# Fitting an Antibody to CiaR

One aspartate sits in a loop of our target, and the starting antibody meets it with an arginine, a lysine and a tyrosine at once. That target is CiaR, a two-component response regulator from Lactobacillales, possibly just one domain of it.

Here is the target: MRIQALLKRSGKLNDNSITYGDIQVNLATNSTLVDGQEVELLGKEFDLLVYFLQNQNVILPKTQIFDRLWGFDSDTTVSVVEVYISKIRKKLKETKFTSNLQTIRSVGYILKDVD

And here is the starting Fv: VH: EVQLQESGPSLVKPSQTLSLTCSVTGDSNKRKVWSWIRKFPGNKLEYMGYILSKGVTFYHPSLKSRISITRDTSKNQYYLQLNSVTTEDTATYYCASGLSRVWGAGTTVTVSS VL: DIVLTQSPATLSVTPGDSVSLSCRASQSVSNQLHWYQQKSHESPRLLIKYASKLLSGIPSRFSGSGSGTDFTLSINSVETEDFGMYFCQQASINSITFGGGTKLEIK

The two are predicted to dock like this:
């Protein structure tokens, strides 16, 4: 108990951050750094990045991504997922995220781990 | 090419506040992470903290009660304020961008009576 | 905090020698380990990022290796301009620490 609390207090578990190649995400501030420089991801863009980072090596169907991020908004369709994938690919150009994010035709997407 | 230049007093008395300015040229506001790092006598480096584009700051835990990092984006200037200094704060102070990818020239500050 | 221990503290060599500098982390940092050089009267300069990625403009005699907790900076055939301090650094947005440095000096 005290050993776990000490490790969490020292920041060893870093529950508020995710690292992927040169991408660093802070979940407490909704901030994204690429190679030490901030990249602004807005709303759903940030949520989409985090969703993939938390589900590496797992095929995420477009409908599942849509339900997770837009499920409460009936004014849009599953095709919005493709728009936001395109947006984050542009903003994260030349990172491991973009090179490792594979389209599974007619199904969805998979983010491979950095290995 | 981006250039960073630190400025401020070279001598500060104990218990006073150390205030430094980082002036940035050659960067059309493309960089959004600004850091302060110091090097003590004996070559020990300490990362003091940084500021993000929306004003969110992160400080080294040992400095959190005494440190403030601020900015004036209209002047392309970033500021370090360190309160209640002691002789242990004698160091060369650097500003940097990209957490620590590009460093300024450094300014030496002595804390002495 | 993650402690980085660099060894040796001082390394005395003759130009032409090949050397390796060690950096050990108190816990795994994956490949999030960077190397800096600081010559006398200069600001630090980034040499290698992410353990092994050599920055543009840095001579190819520099290389980095390692992952997890054990990292090495290697200089193949040291040149006179290489003398100075070398620091390793781990950096995340929540934790940034430096090693104590290795001084590379002429024998």
């Amino acid at each position: 108990m005290r050993i776990q609390a000490l490790l969490k207090r020292s920041g060893k578990l870093n529950d508020n951050s995710i690292t992927y190649g040169d991408i660093q995400v802070n979940l407490a501030t909704n901030s994204t750094l690429v190679d030490g420089q901030e990249v602004e991801l807005l709303g759903k863009e940030f949520d989409l990045l985090v969703y993939f980072l938390q589900n590496q090596n797992v095929i995420l169907p477009k409908t599942q991504i849509f339900d997770r991020l837009w499920g409460f908004d009936s004014d849009t369709t599953v095709s919005v997922v493709e728009v936001y994938i395109s947006k984050i690919r542009k903003k994260l150009k030349e990172t491991k995220f973009t090179s490792n994010l594979q389209t599974i035709r007619s199904v969805g997407y998979i983010l491979k781990d950095v290995d | 090419e981006v250039q960073l230049q630190e400025s401020g007093p070279s001598l500060v008395k104990p218990s006073q506040t150390l205030s430094l300015t980082c002036s940035v040229t050659g960067d059309s506001n493309k960089r959004k992470v600004w850091s302060w790092i110091r090097k003590f006598p004996g070559n020990k480096l300490e990362y003091m903290g940084y500021i993000l584009s929306k004003g969110v700051t992160f400080y080294h835990p040992s400095l959190k009660s005494r440190i403030s990092i601020t900015r004036d984006t209209s002047k392309n200037q970033y500021y370090l304020q360190l309160n209640s200094v002691t002789t242990e704060d004698t160091a060369t102070y650097y500003c940097a961008s990209g957490l620590s990818r590009v460093w300024g020239a450094g300014t030496t500050v002595t804390v002495s009576s | 905090d993650i402690v980085l221990t660099q060894s040796p503290a001082t390394l005395s060599v003759t130009p032409g020698d090949s050397v390796s500098l060690s950096c050990r982390a108190s816990q795994s940092v994956s490949n999030q380990l960077h190397w800096y050089q600081q010559k006398s009267h200069e600001s630090p300069r980034l040499l290698i990022k992410y353990a092994s990625k050599l920055l543009s403009g840095i001579p190819s005699r520099f290389s980095g290796s390692g992952s997890g907790t054990d990292f090495t900076l290697s200089i193949n055939s040291v040149e006179t301009e290489d003398f100075g301090m070398y620091f390793c650094q781990q950096a995340s947005i929540n934790s940034i620490t430096f090693g104590g440095g290795t001084k590379l000096e002429i024998k």

Every structure and outcome here is computed, with effects on binding estimated from modelled interfaces rather than measured. Numbering is sequential along each chain. Antibody residues are marked VH or VL, and unmarked ones belong to CiaR.

Our aspartate is Asp35, and its partners are VH Arg101, VL Lys49 and VL Tyr50. Nearby, VH reaches Gln37 and Glu38, while VL meets a strand at Gln24 and Asn26. Each candidate is compared with the baseline, the best design so far.

## 1. VH 56 and VL 92

We try isoleucine in place of VH Val56, which rests on Thr29, and leucine in place of VL Ser92, which grazes Gln24.

The candidate comes out ahead in the prediction and becomes the baseline. VH Ile56 keeps Thr29, and VL Leu92 reaches Asn14. Either larger side chain may bury more surface.

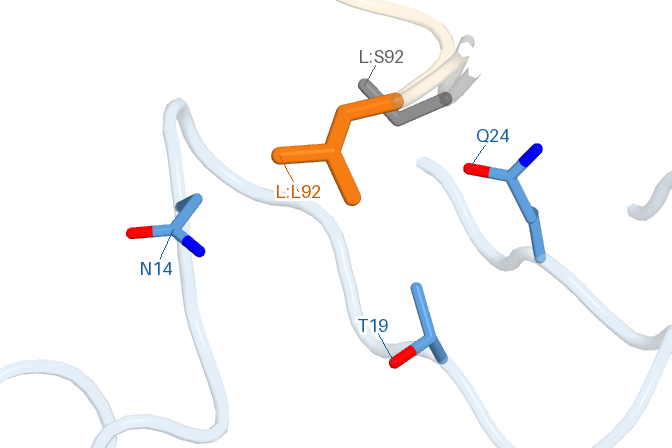
Leucine in place of VL Ser92 near Asn14, Thr19 and Gln24, with the old side chain gray, the new orange and the target blue. Here and below, any dashes link polar atoms that lie close in one sampled model; only those that persist from model to model count as bonds in the text.

## 2. VH 56 and VL 93

Valine returns in place of VH Ile56, against Thr29. Threonine goes in place of VL Ile93, which lies on Gln24 and Leu33 and hydrogen-bonds to Gln24 through its backbone.

This is inferior by the score. VH Val56 still meets Thr29, but VL Thr93 trades those contacts for Asp15. Losing nonpolar cover over Leu33 probably hurts.

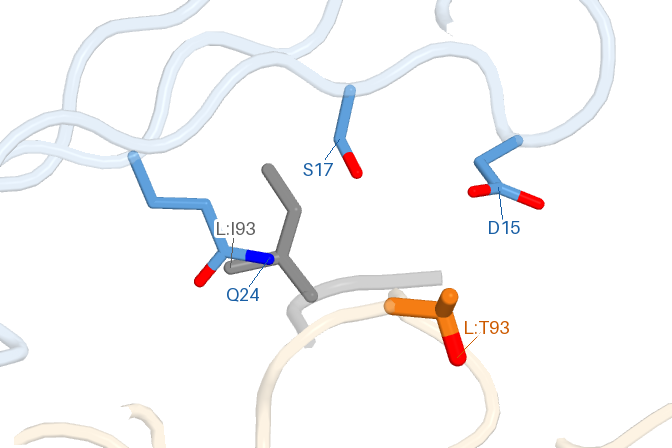
Threonine in place of VL Ile93 near Asp15, Ser17 and Gln24, with the old binder overlaid on the new pose.

## 3. VH 33 and VL 50

Now take threonine in place of VH Val33, which touches Leu33 and Gln37, and histidine in place of VL Tyr50, which lies against Asp22 and Asp35, hydrogen-bonding to the latter.

The pair comes out far behind in the prediction, with no reliable pose. Perhaps histidine cannot match tyrosine's reach, or threonine is too polar.

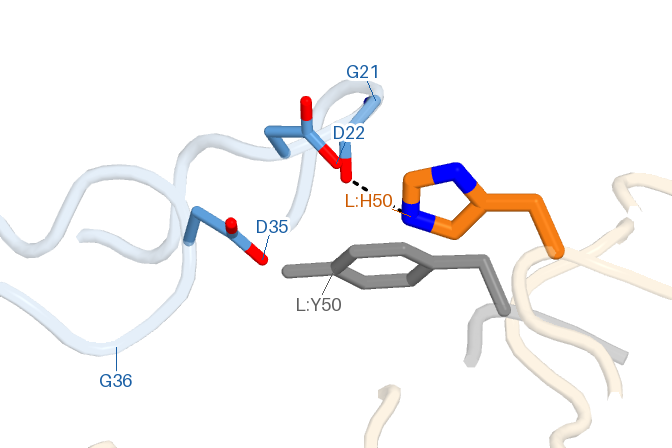
Histidine in place of VL Tyr50, with Gly21, Asp22, Asp35 and Gly36.

## 4. VH 99 and VL 50

Consider tyrosine in place of VH Leu99, which covers Leu33 and Gly36, with aspartate in place of VL Tyr50, beside Asp22 and Asp35.

By the score this is far inferior, and its placement is uncertain. A carboxylate beside two others should be repelled, though the bulky new ring could also interfere.

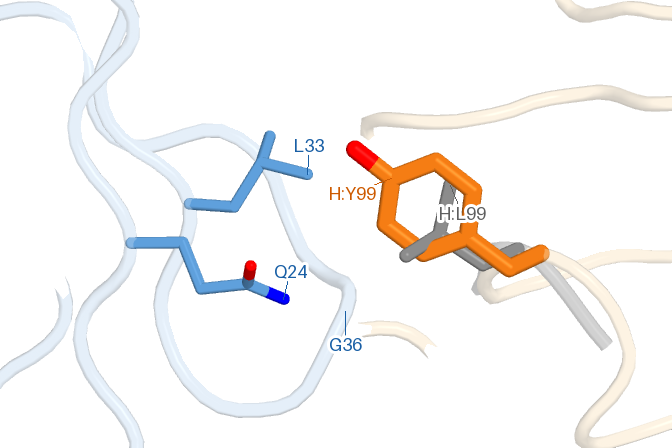
Tyrosine in place of VH Leu99 near Gln24, Leu33 and Gly36, overlaid on the earlier pose.

## 5. VH 98 and VL 91

We put phenylalanine in place of VH Gly98, which brushes Gly36 and Gln37, and glycine in place of VL Ala91, whose backbone bonds to Gln24.

The prediction puts this ahead, so both mutations stay. VH Phe98 covers Leu33 and Gly36, VL Gly91 keeps its bond, and VL Gln32 gains one to Gln24. The ring plausibly fills empty space, though glycine may also help.

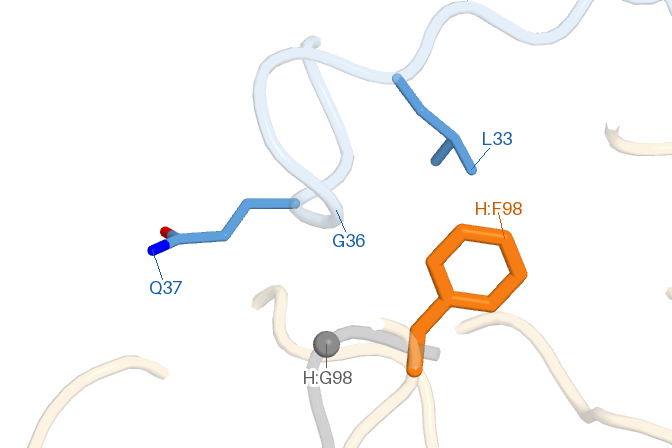
Phenylalanine in place of VH Gly98, with Leu33, Gly36 and Gln37.

## 6. VL 30 and 94

Here we have threonine in place of VL Ser30, which skims Thr19, and serine in place of VL Asn94, hydrogen-bonded to Asn26.

It comes out behind in the prediction. VL Thr30 bonds to Thr19, and VL Ser94 to Asn14's backbone, but the Asn26 link disappears. Asparagine's amide may suit that partner better.

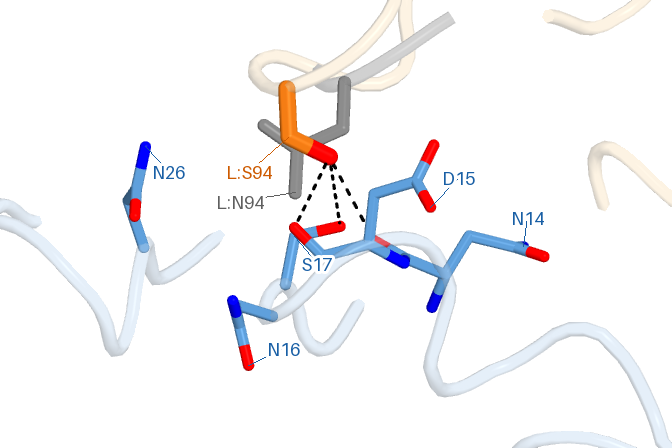
Serine in place of VL Asn94, with Asn14, Asp15, Asn16, Ser17 and Asn26.

## 7. VH 29, VL 32 and VL 53

Methionine goes in place of VH Asn29, which bonds to Gln37. We add asparagine in place of VL Gln32, which engages Thr19, Gly21 and Gln24, and threonine in place of VL Lys53, which has no stable contact.

The trio is inferior by the score. VH Met29 loses Gln37, VL Asn32 makes only glancing contact, and VL Tyr50 releases Asp35. We cannot tell which loss matters.

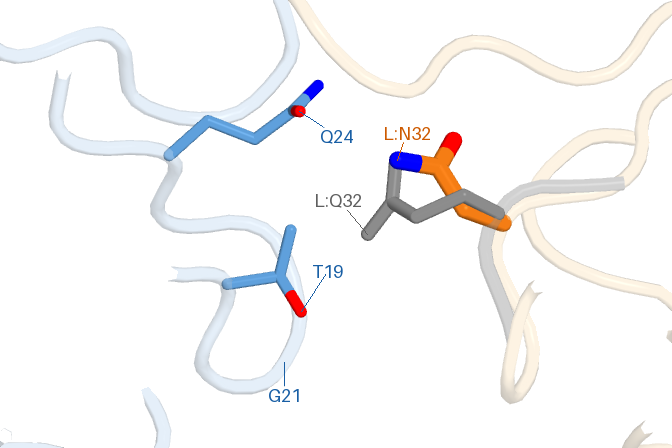
Asparagine in place of VL Gln32, with Thr19, Gly21 and Gln24.

## 8. VH 54 and VL 30

Try tyrosine in place of both VH Lys54, salt-bridged to Glu40, and VL Ser30, which skims Thr19.

This falls far behind in the prediction, without a dependable pose. The lost positive charge is one possible cause, and crowding by the rings another.

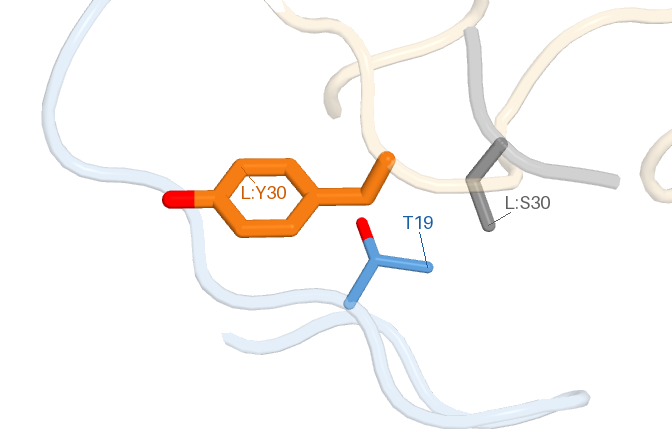
Tyrosine in place of VL Ser30, with Thr19.

## 9. VH 54 and 98

Take glutamate in place of VH Lys54, Glu40's partner, and histidine in place of VH Phe98, over Leu33 and Gly36.

The result is far inferior by the score, and no convincing pose emerges. Glutamate likely repels Glu40, while histidine offers Leu33 a more polar ring.

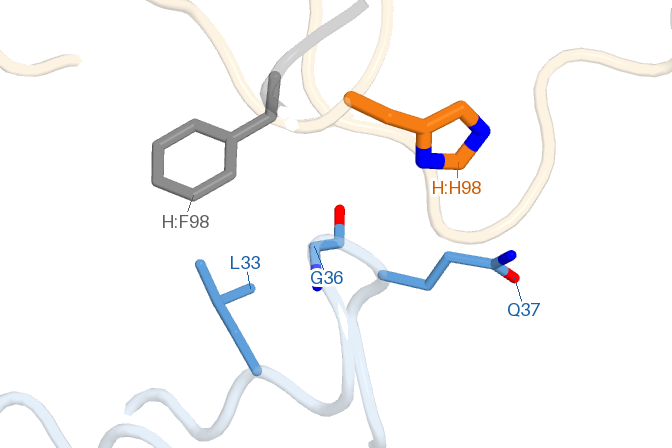
Histidine in place of VH Phe98 near Leu33, Gly36 and Gln37, overlaid on the earlier pose.

## 10. VH 99 and VL 92

We test isoleucine in place of VH Leu99, now against Asp35, and proline in place of VL Leu92, now just brushing Thr19 and Gln24.

The prediction leaves this far behind. VH Ile99 meets Asp35 and Gly36, and VL Pro92 meets Gln24, but VL Ile93 loses its backbone bond there. Proline may distort the loop.

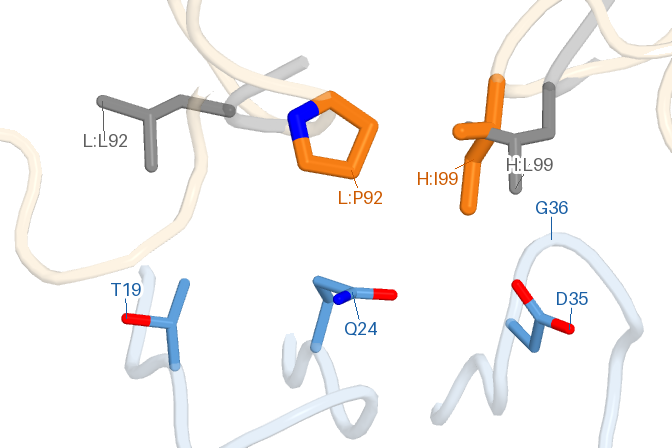
Proline in place of VL Leu92 and isoleucine in place of VH Leu99, with Thr19, Gln24, Asp35 and Gly36.

## 11. VH 101 and VL 91

Next comes threonine in place of VH Arg101, salt-bridged to Asp35, with phenylalanine in place of VL Gly91, backbone-bonded to Gln24.

By the score, it is far inferior. The salt bridge vanishes. VL Phe91 keeps its bond and leans on Gln24, but VL Gln32 and VL Ile93 loosen their hold there, suggesting crowding.

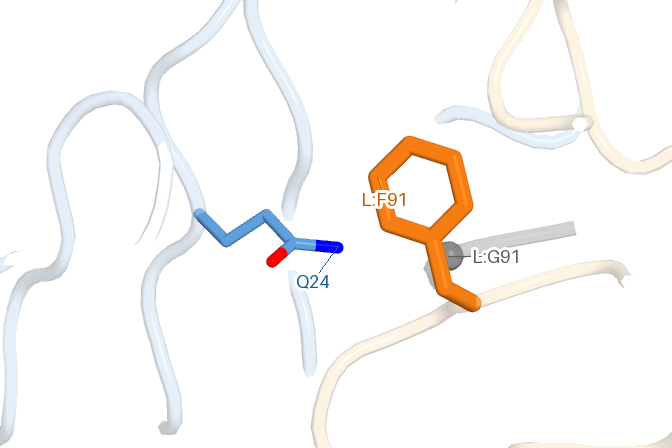
Phenylalanine in place of VL Gly91, with Gln24.

## 12. VH 32, VH 34 and VL 32

We combine methionine in place of VH Lys32, which grazes Glu38, leucine in place of VH Trp34, which has no steady contact, and asparagine in place of VL Gln32, which engages Thr19, Gly21 and Gln24.

This is superior by the score, and all three carry forward. Neither new VH residue holds the target, VL Asn32 only brushes Gln24, and VL Tyr50 loses its Asp35 hydrogen bond. VH Val33 shifts from Glu38 to Gln37, but the contacts don't explain the gain.

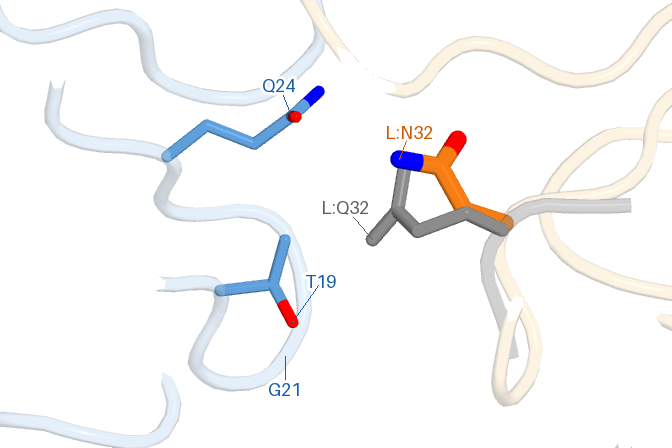
Asparagine in place of VL Gln32, with Thr19, Gly21 and Gln24.

## 13. VH 29 and VL 92

We revisit methionine in place of VH Asn29, Gln37's partner, with aspartate in place of VL Leu92, which lightly touches Gly11, Asn14, Thr19 and Gln24.

The candidate comes out behind in the prediction. VL Asp92 bonds to Ser17, but VH Met29 loses Gln37 and VL Asn94 loses Asp15's backbone. The new bond apparently cannot compensate.

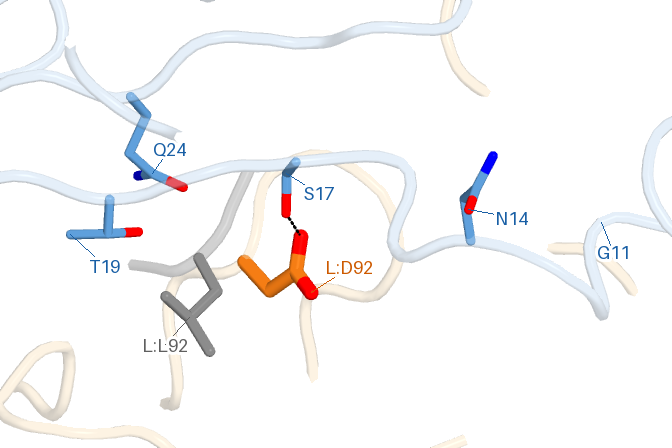
Aspartate in place of VL Leu92, with Gly11, Asn14, Ser17, Thr19 and Gln24.

## 14. VH 29, VL 28 and VL 94

Serine goes in place of VH Asn29, glutamine in place of VL Ser28, and phenylalanine in place of VL Asn94. The originals hydrogen-bond, respectively, to Gln37, to Ser10's backbone, and to Asn26 and Asp15's backbone.

The combination is inferior by the score. All those bonds go. VL Phe94 lies against Asn16, Ser17 and Asn26, probably a poor trade on such a polar surface.

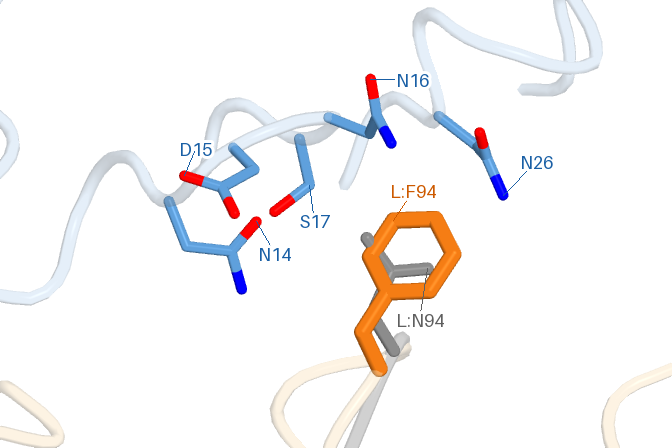
Phenylalanine in place of VL Asn94, with Asn14, Asp15, Asn16, Ser17 and Asn26.

## 15. VH 99, VL 53 and VL 92

Consider proline in place of VH Leu99, on Gly36, threonine in place of VL Lys53, clear of the target, and glycine in place of VL Leu92, loosely beside Asn14 and Gln24.

They come out far behind in the prediction. VH Pro99 and VL Gly92 make only faint contact, and VH hydrogen bonds to Gln37 and Glu38 disappear. Altered loop shapes may be responsible.

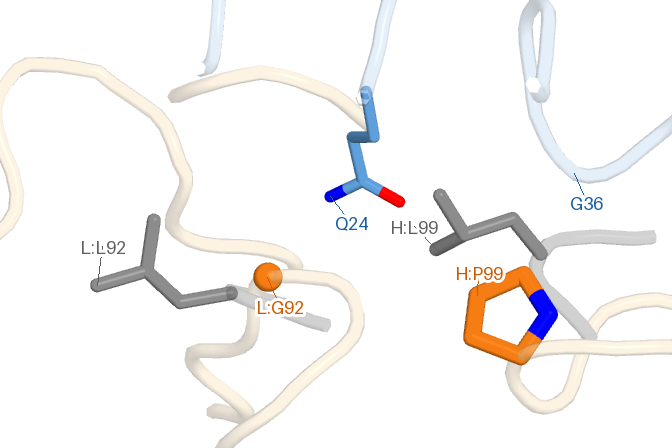
Glycine in place of VL Leu92 and proline in place of VH Leu99 near Gln24 and Gly36, with the old binder overlaid on the new pose.

## 16. VH 31 and 53

We try lysine in place of VH Arg31 and arginine in place of VH Ser53. Both originals bond to Glu38 through backbone and side chain.

This is far inferior by the score. Both backbone bonds survive, but the side-chain bonds go. Even beside a glutamate, precise geometry seems to matter more than added positive charge.

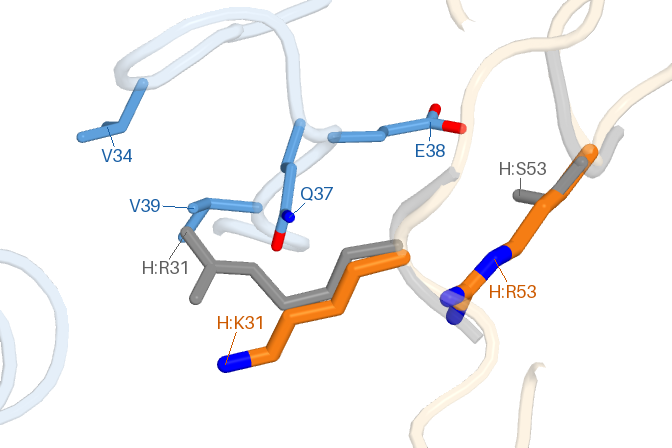
Lysine in place of VH Arg31 and arginine in place of VH Ser53, with Val34, Gln37, Glu38 and Val39.

## 17. VH 53 and VL 28

Now take aspartate in place of VH Ser53, bonded to Glu38, and histidine in place of VL Ser28, bonded to Ser10's backbone.

The prediction puts the pair far behind. VL His28 keeps its bond and adds packing, but VH Asp53 holds Glu38 only through its backbone. Neither charge has replaced serine's hydroxyl, which suggests that group matters.

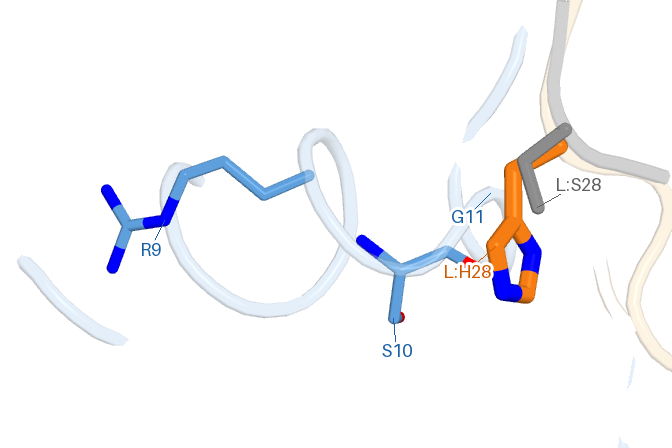
Histidine in place of VL Ser28, with Arg9, Ser10 and Gly11.

## 18. VL 91 and 95

We put glutamine in place of VL Gly91, backbone-bonded to Gln24, and leucine in place of VL Ser95, which grazes Asn14.

By the score, this is far inferior. VL Leu95 gains a backbone bond to Asp15, but VL Gln91 loses its own, and VH loosens at Gln37 and Glu38. Again, VL 91 seems to have little room.

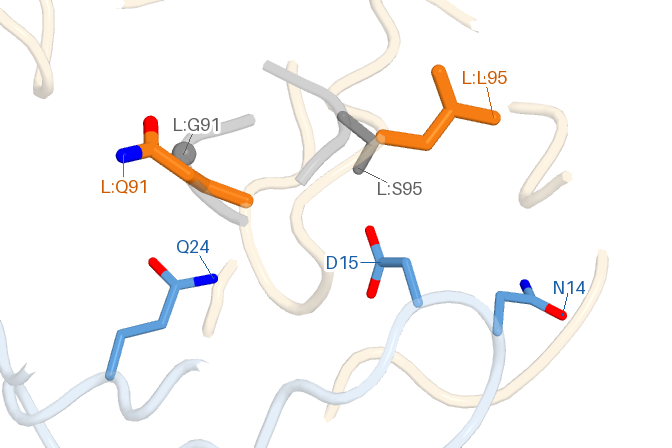
Glutamine in place of VL Gly91 and leucine in place of VL Ser95, with Asn14, Asp15 and Gln24.

## What CiaR asks of a binder

The best design is candidate 12: VH: EVQLQESGPSLVKPSQTLSLTCSVTGDSNKRMVLSWIRKFPGNKLEYMGYILSKGITFYHPSLKSRISITRDTSKNQYYLQLNSVTTEDTATYYCASFLSRVWGAGTTVTVSS VL: DIVLTQSPATLSVTPGDSVSLSCRASQSVSNNLHWYQQKSHESPRLLIKYASKLLSGIPSRFSGSGSGTDFTLSINSVETEDFGMYFCQQGLINSITFGGGTKLEIK

It carries VH Met32, Leu34, Ile56 and Phe98, with VL Asn32, Gly91 and Leu92. It comes out far ahead of the start in the prediction, with moderate confidence in the modelled interface.

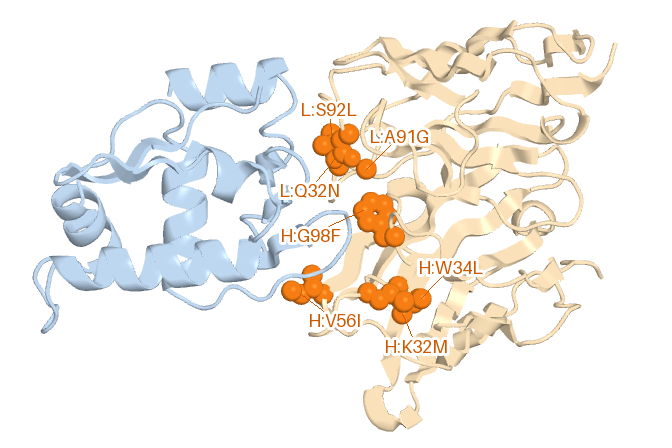
The whole final complex, with the target pale blue, the binder pale orange and side chains that differ from the start as orange spheres.

Since mutations always came in groups, individual roles remain inferences. The predictions favor well-placed partners for CiaR's acids: VL Lys49 and VL Tyr50 at Asp35, VH Lys54 at Glu40, and VH Arg31 and VH Ser53 at Glu38. VH Arg101 also looks worth keeping, although its salt bridge is not among the final contacts.

They favor nonpolar cover around Leu33 and Gly36 from VL Ile93, VH Phe98 and VH Leu99. Asparagines suit VH 29 and VL 94, facing the amides of Gln37 and Asn26, and the backbones of VL 91 and VL 93 should stay bonded to Gln24.

They disfavor acids facing CiaR's acids, bulk at VL 91, proline at VL 92 or VH 99, and extra packing bought at the cost of established hydrogen bonds.